# Editing a minibinder against the exodeoxyribonuclease 7 small subunit

Target, the bacterial exodeoxyribonuclease 7 small subunit: MSAKKSFEESMADLEKIVRKLEAGDISLDDSLSEFEKGVSLLRDCEKKLDEAKGKVEQLINDASGGIRSVSFEIKE

Starting minibinder: PEDDEAREAREISRRIVRLFLEEIAAIEEAREIAREIEDSEDPDPDDIARLGQLLASARPAQSELPSLLPELRSRSS

Modelled complex:
């Protein structure tokens, strides 16, 4: 349950971290700890989105019929 | 002077906050587009292209943020 966070939990925690840092209401040591947590959460989210991007790029290739060689030459 | 390193650490912290905010906004939008595409029976090619652009714009923060934290830590002493 606590091993890995869901994407939604990671984003919510990341937003909380940013709000704490913006408020400037915490010590520098606590800020460093929060930054480290934020970087880890960000990497998790980006990794999941990178996987989704790979699926999306495959769909683009299928729909475009070989758009790789010339960008958006979708028509025949 | 040496005491000004604490002030520079605060400037680095503000840069990190700004990068986090930009990254979060891009990731949130990319996530919504990705979910719509995965749930859609007929995904819009324009949404697929936007997803790629948003993820590309998020990559500089991926490499920049981790390098800033050690700098911040070393200057906060």
């Amino acid at each position: 349950m606590s091993a890995k966070k869901s994407f939604e939990e990671s984003m919510a925690d990341l937003e909380k971290i940013v709000r704490k840092l913006e408020a400037g209401d915490i010590s520098l040591d606590d800020s460093l700890s929060e930054f480290e947590k934020g970087v880890s959460l960000l990497r998790d989210c980006e990794k999941k989105l990178d996987e989704a991007k790979g699926k999306v790029e495959q769909l683009i290739n299928d729909a475009s019929g070989g758009i790789r060689s010339v960008s958006f030459e979708i028509k025949e | 002077p040496e005491d000004d390193e604490a002030r520079e650490a605060r400037e680095i912290s503000r840069r990190i906050v700004r990068l986090f905010l930009e990254e979060i906004a891009a990731i949130e939008e990319a996530r919504e587009i990705a979910r719509e595409i995965e749930d859609s029976e007929d995904p819009d090619p324009d949404d697929i292209a936007r997803l790629g652009q948003l993820l590309a714009s998020a990559r500089p923060a991926q490499s920049e943020l981790p390098s800033l934290l050690p700098e911040l830590r070393s200057r906060s002493s």

All structures and outcomes here come from computer predictions, not laboratory measurements.

## Step 1: I16L

In the starting design, our first template, I16 on helix 1 rests against target F35. With leucine there, predicted affinity is essentially unchanged. The new side chain keeps F35 and adds target L21, suggesting that either hydrophobic isomer serves.

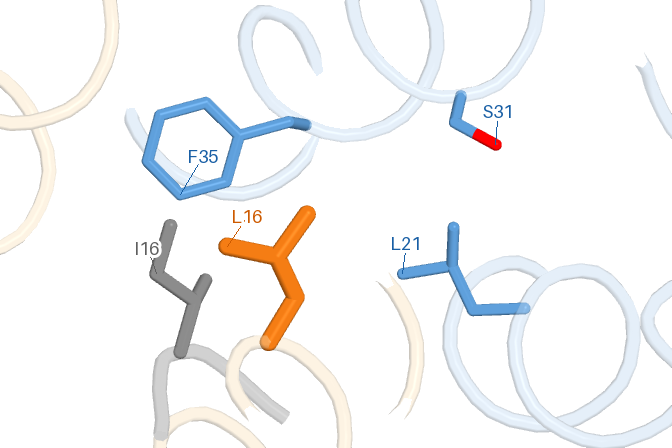
I16L near target L21, S31 and F35, with the old side chain gray, the new one orange and target residues blue. Only one of the repeated predictions is pictured each time, with dashes for its possible hydrogen bonds; the description keeps to bonds found in a majority of the models.

## Step 2: L21M

Binder L21, on helix 1, touches target V18. Computed binding holds steady with methionine, which makes the same contact and probably offers nothing extra.

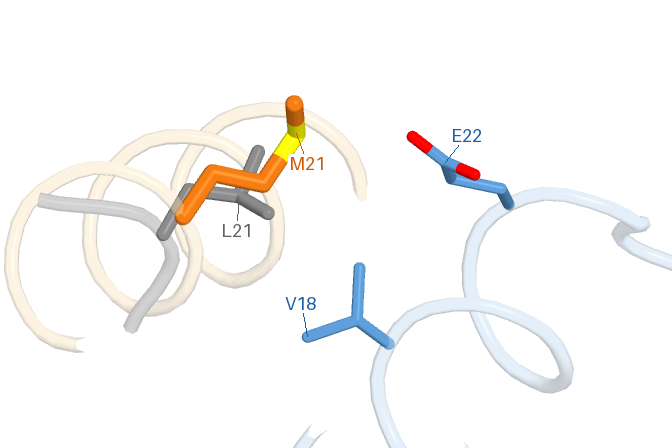
L21M beside target V18 and E22.

## Step 3: F20D

Binder F20, on helix 1, nestles among target V18, F35, G38 and L42. The aspartate variant is predicted to bind worse, and its placement on the target becomes uncertain. A small, charged side chain is probably a poor substitute for a ring in this nonpolar patch.

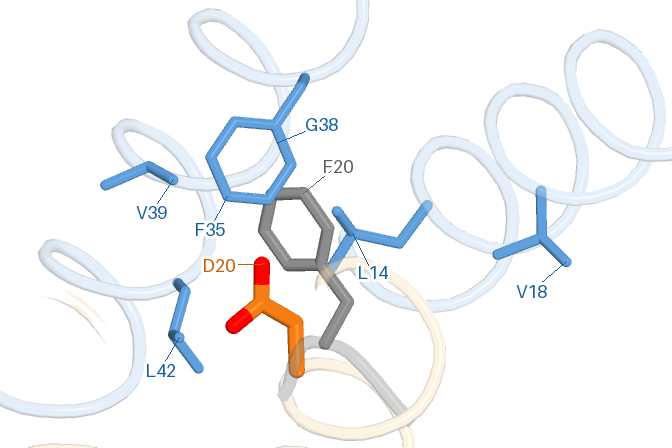
F20D with target V18, F35, G38 and L42.

## Step 4: I24F

Binder I24, one turn further along, meets target M11 and L14. Predicted affinity barely moves. Phenylalanine keeps both and reaches target E15, while binder V17 loses target E22. The extra bulk seems tolerated but unrewarded.

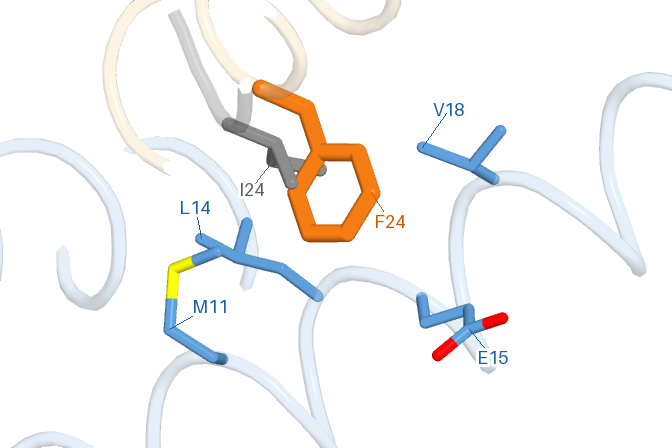
I24F among target M11, L14, E15 and V18.

## Step 5: A34F

Binder A34, late in helix 1, only grazes target A52. The edit leaves computed binding about level. The ring reaches target L49, A52 and K53, but binder I24 loses target M11, which may offset the gain.

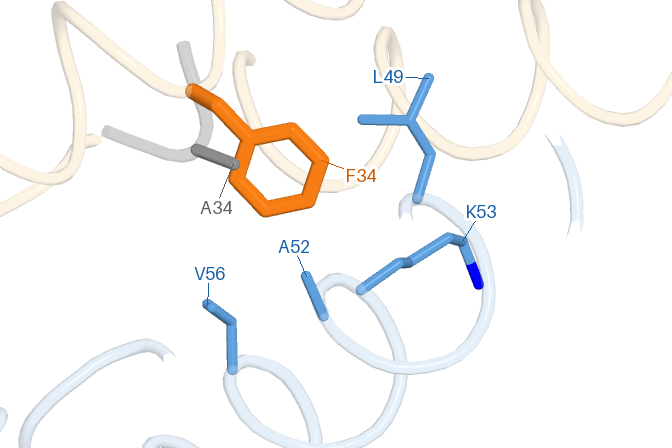
A34F facing target L49, A52, K53 and V56.

## Step 6: R31H and R59E

Binder R31, on helix 1, lies against target F7, and R59, on helix 2, forms a salt bridge with target D50. Predicted affinity stays much the same. Histidine retains F7, while glutamate gives up the bridge and just brushes target E46, so that bridge appears dispensable.

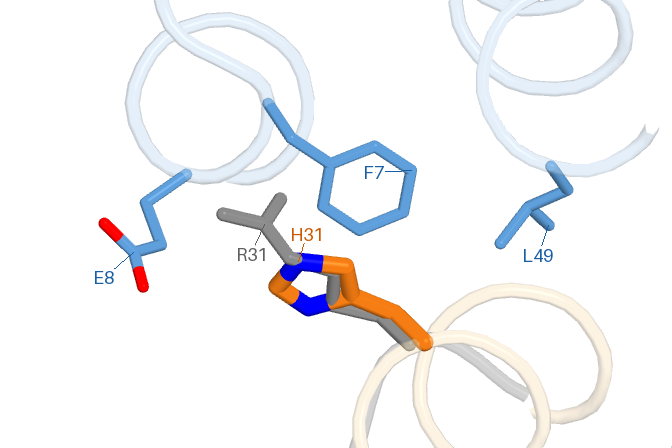
R31H near target F7, E8 and L49.

## Step 7: L51G, L55F and A58Y

On binder helix 2, L51 touches target K53, L55 touches L49 and K53, and A58 skims E46. Together the edits make little difference to computed binding. Glycine loses contact, phenylalanine adds target A52 and V56, and tyrosine meets E46 and L49. The rings may compensate for the missing leucine.

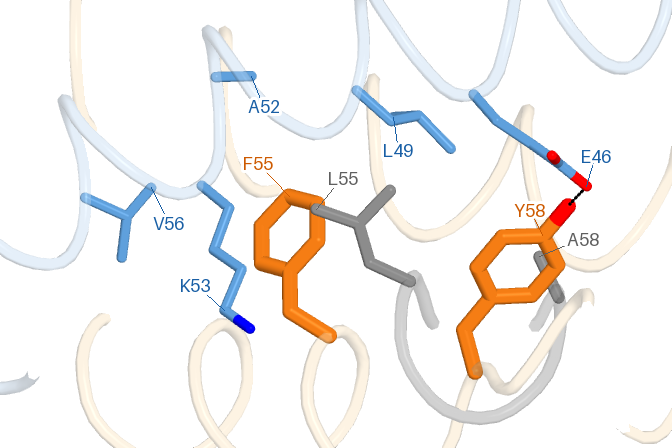
L55F and A58Y with target E46, L49, A52, K53 and V56.

## Step 8: L21K and L51F

Binder L21 contacts target V18, and binder L51 contacts target K53. Predicted affinity increases, and this design becomes the template. Lysine keeps V18 while forming a salt bridge with target E22, and phenylalanine spreads across target A52, K53, V56 and F72. Charge pairing, broader packing or both could be responsible.

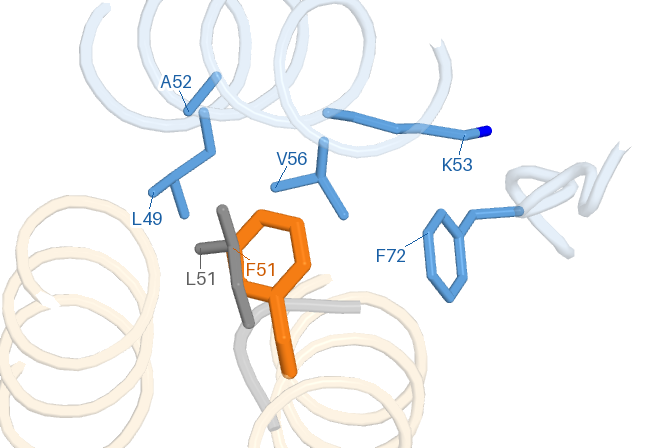
L51F with target A52, K53, V56 and F72.

## Step 9: I27K

Binder I27, midway along helix 1, touches target F7, M11, C45 and L49. Computed binding goes up, so the lysine is carried forward. It lies along target L42, C45, E46 and L49, and binder Q62 gains target L42. Its long stem may preserve nonpolar packing while its charge suits the acidic E46, although no salt bridge is modelled.

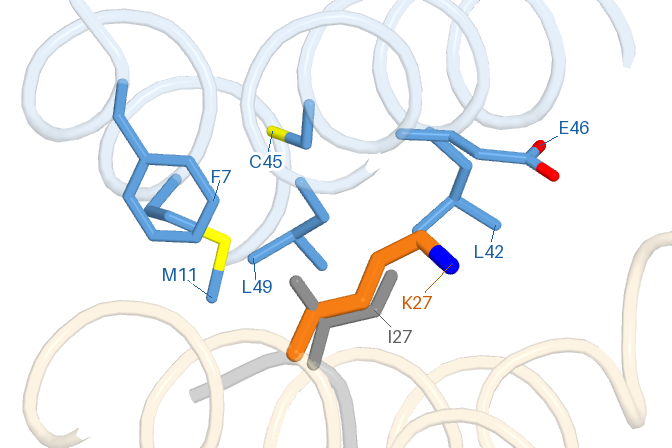
I27K among target F7, M11, L42, C45, E46 and L49.

## Step 10: R59N and L69I

On helix 2, binder R59 now forms a salt bridge with target E46, and L69 touches target F35. The variant is predicted to bind about as well as the template. Asparagine hydrogen-bonds to E46 and isoleucine keeps F35, so each plausibly fills the old role.

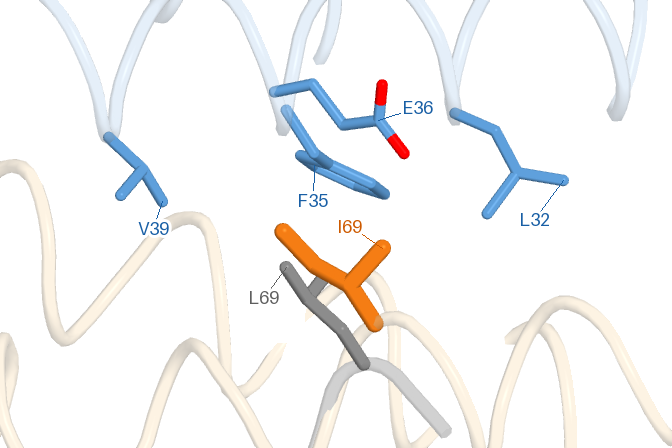
L69I near target L32, F35, E36 and V39.

## Step 11: A34V and R73L

Binder A34 has only a glancing contact with target A52. Binder R73, late in helix 2, leans on target L32 and pairs with E36. Predicted affinity decreases. Valine meets A52 and leucine keeps L32, but the salt bridge disappears and binder L72 loses L32. Since position 34 accepted phenylalanine, R73L is the likelier cause, though it is not tested alone.

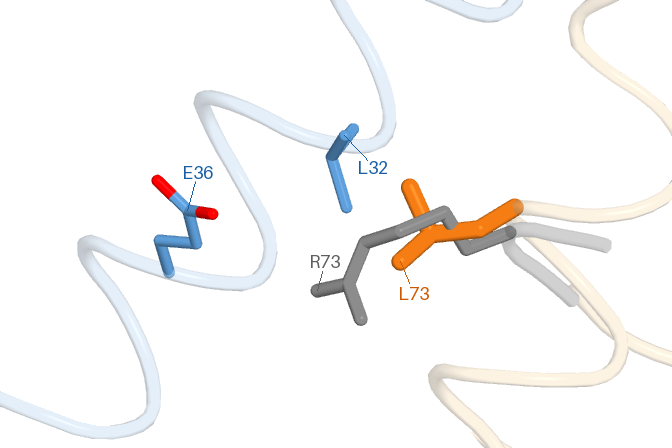
R73L beside target L32 and E36.

## Step 12: F51E

Binder F51 covers target A52, K53 and V56. With glutamate, computed binding goes down. The new residue finds no lasting partner, and binder Q62 loses its hydrogen bond to target E46. Despite the nearby K53, this site seems to prefer nonpolar cover, whether from position 51 or, as in step 7, a neighbor.

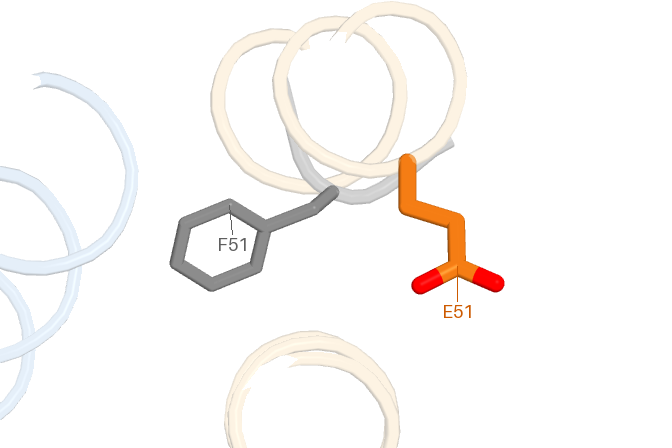
F51E, with the old binder overlaid on the new pose and no target residue near enough to draw.

## Step 13: S76L

Binder S76, at the end of helix 2, touches target L28. The leucine variant is predicted to bind better and becomes the template. It reaches both target L28 and L32, probably extending the hydrophobic interface. The gain comes even though binder R59 loses its bridge to target E46.

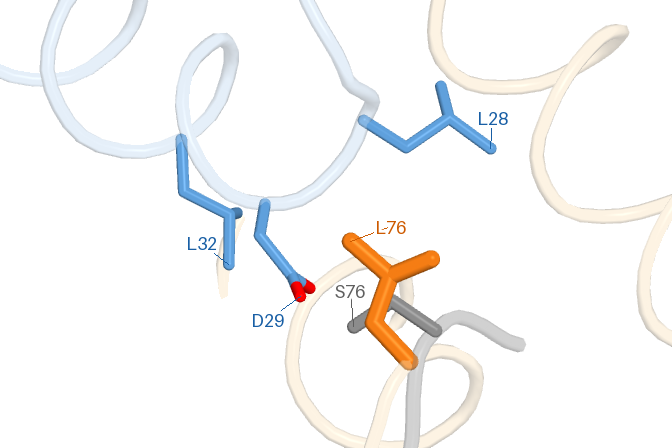
S76L with target L28, D29 and L32.

## Step 14: L55F and L72M

Binder L55 sits against target L49 and K53, and binder L72 against L32 and F35. Predicted affinity shows no real change. Both replacements keep these partners, with phenylalanine adding target F72 and methionine adding L28. The leucines apparently suffice, so the template stays.

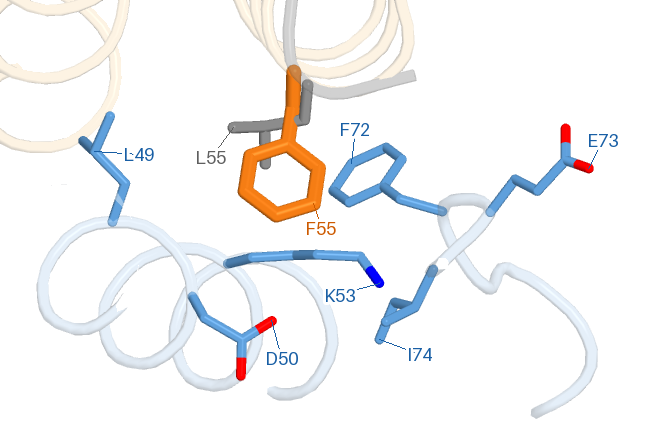
L55F near target L49, K53 and F72.

## Step 15: I16L, E29D and R31M

On helix 1, binder I16 touches target F35, E29 has no regular partner, and R31 contacts target F7 and forms a salt bridge with E8. Computed binding goes down. Leucine keeps F35, aspartate stays out of contact, and methionine trades the bridge for target K48, L49 and A52 while retaining F7. The contacts do not settle the cause, but aspartate's poor helix-forming tendency could contribute.

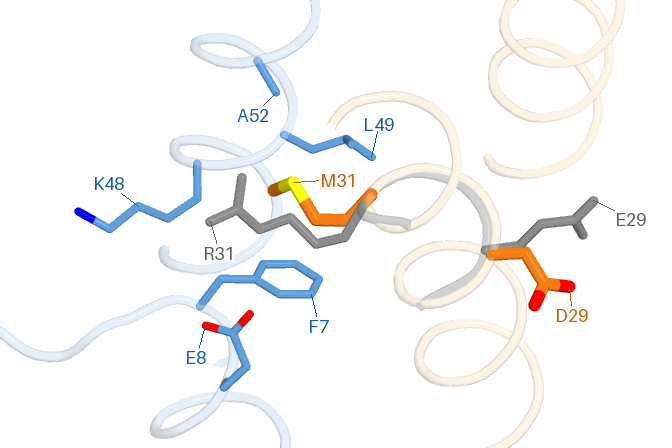
R31M and E29D with target F7, E8, K48, L49 and A52.

## Step 16: E23D, E28K and R31M

Binder E23 touches target L42 close to the like-charged E46, and binder E28 touches M11 close to the like-charged E15. Binder R31 meets target F7 and E8. Predicted affinity increases, and all three edits enter the template.

Aspartate keeps L42 without crowding E46, lysine keeps M11 and forms a salt bridge with E15, and methionine makes the same contacts as in step 15. Binder K27 also gains a hydrogen bond to the backbone of target L42. Because R31M appears in both a loss and a gain, relief of charge repulsion is a plausible explanation, though no edit is isolated.

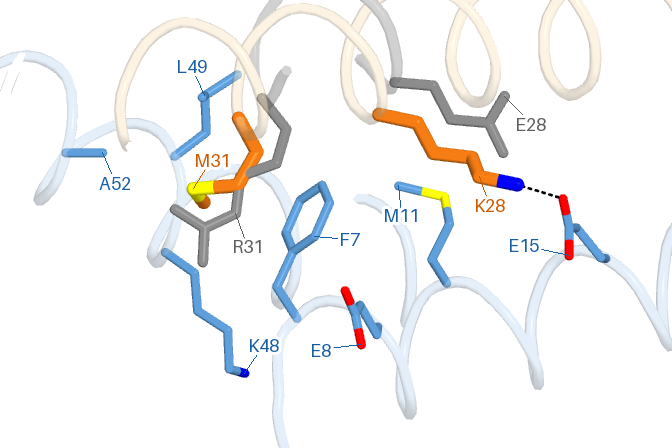
R31M and E28K with target F7, E8, M11, E15, K48, L49 and A52.

## Step 17: I16L and F20I

Binder I16 touches target F35, while binder F20 now spans target L14, V18, F35, G38, V39 and L42. The variant is predicted to bind worse. Leucine keeps F35, but isoleucine reaches only F35 and L42, and binder K27 loses its backbone hydrogen bond. I16L alone was neutral on the first template, so the missing ring is the likelier cause, consistent with F20D.

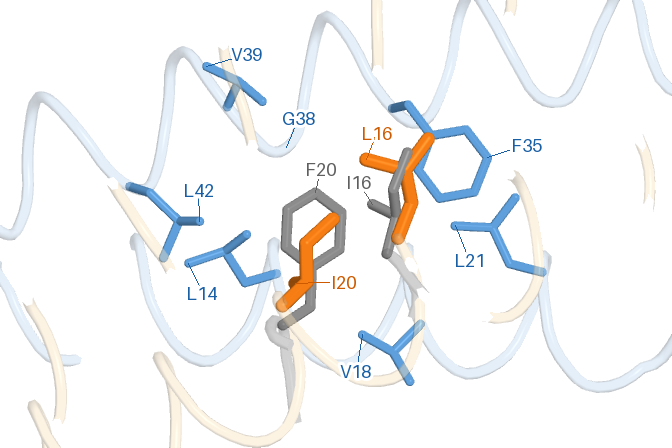
F20I and I16L with target L14, V18, F35, G38, V39 and L42.

## The best design

The design from step 16 is the best overall, with a confidently modelled interface and far better predicted binding than the start. It carries L21K, E23D, I27K, E28K, R31M, L51F and S76L.

Final sequence: PEDDEAREAREISRRIVRLFKEDIAAKKEAMEIAREIEDSEDPDPDDIARFGQLLASARPAQSELPSLLPELRSRLS

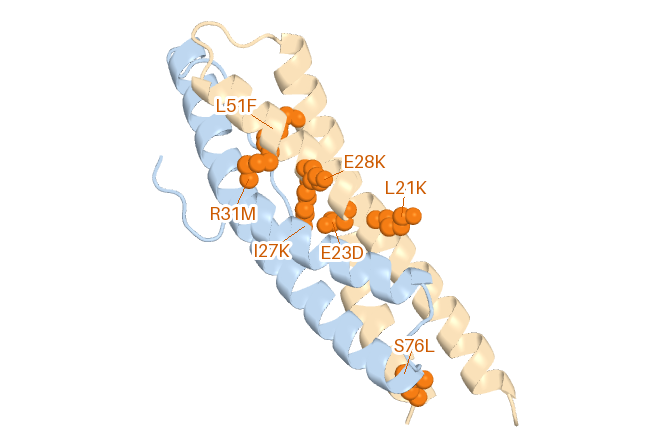
The final complex, with the target pale blue, the binder pale orange and side chains that differ from the start as orange spheres.

## What this target wants

The predictions favor a hydrophobic strip anchored by binder F20, in the patch around target V18, F35 and L42, and by F51, near target V56 and F72. Leucine at binder 76 extends it to target L28. Nonpolar side chains at binder 16, 24, 55, 69 and 72 fill out the interface and tolerate the hydrophobic swaps tried.

Beside this strip, the favored designs place long, positive side chains near target acids: binder K21 by E22, K27 by E46, K28 by E15 and R73 by E36. Of these, only K27 is tested alone. Binder D23 and M31 are likewise supported only in combination.

The predictions argue against acids at binder 20 or 51, against shrinking F20 and, less firmly, against removing the charge at 73 or keeping glutamates beside target E15 and E46. Extra bulk at binder 24, 34 or 55 adds contacts without a clear gain in computed binding.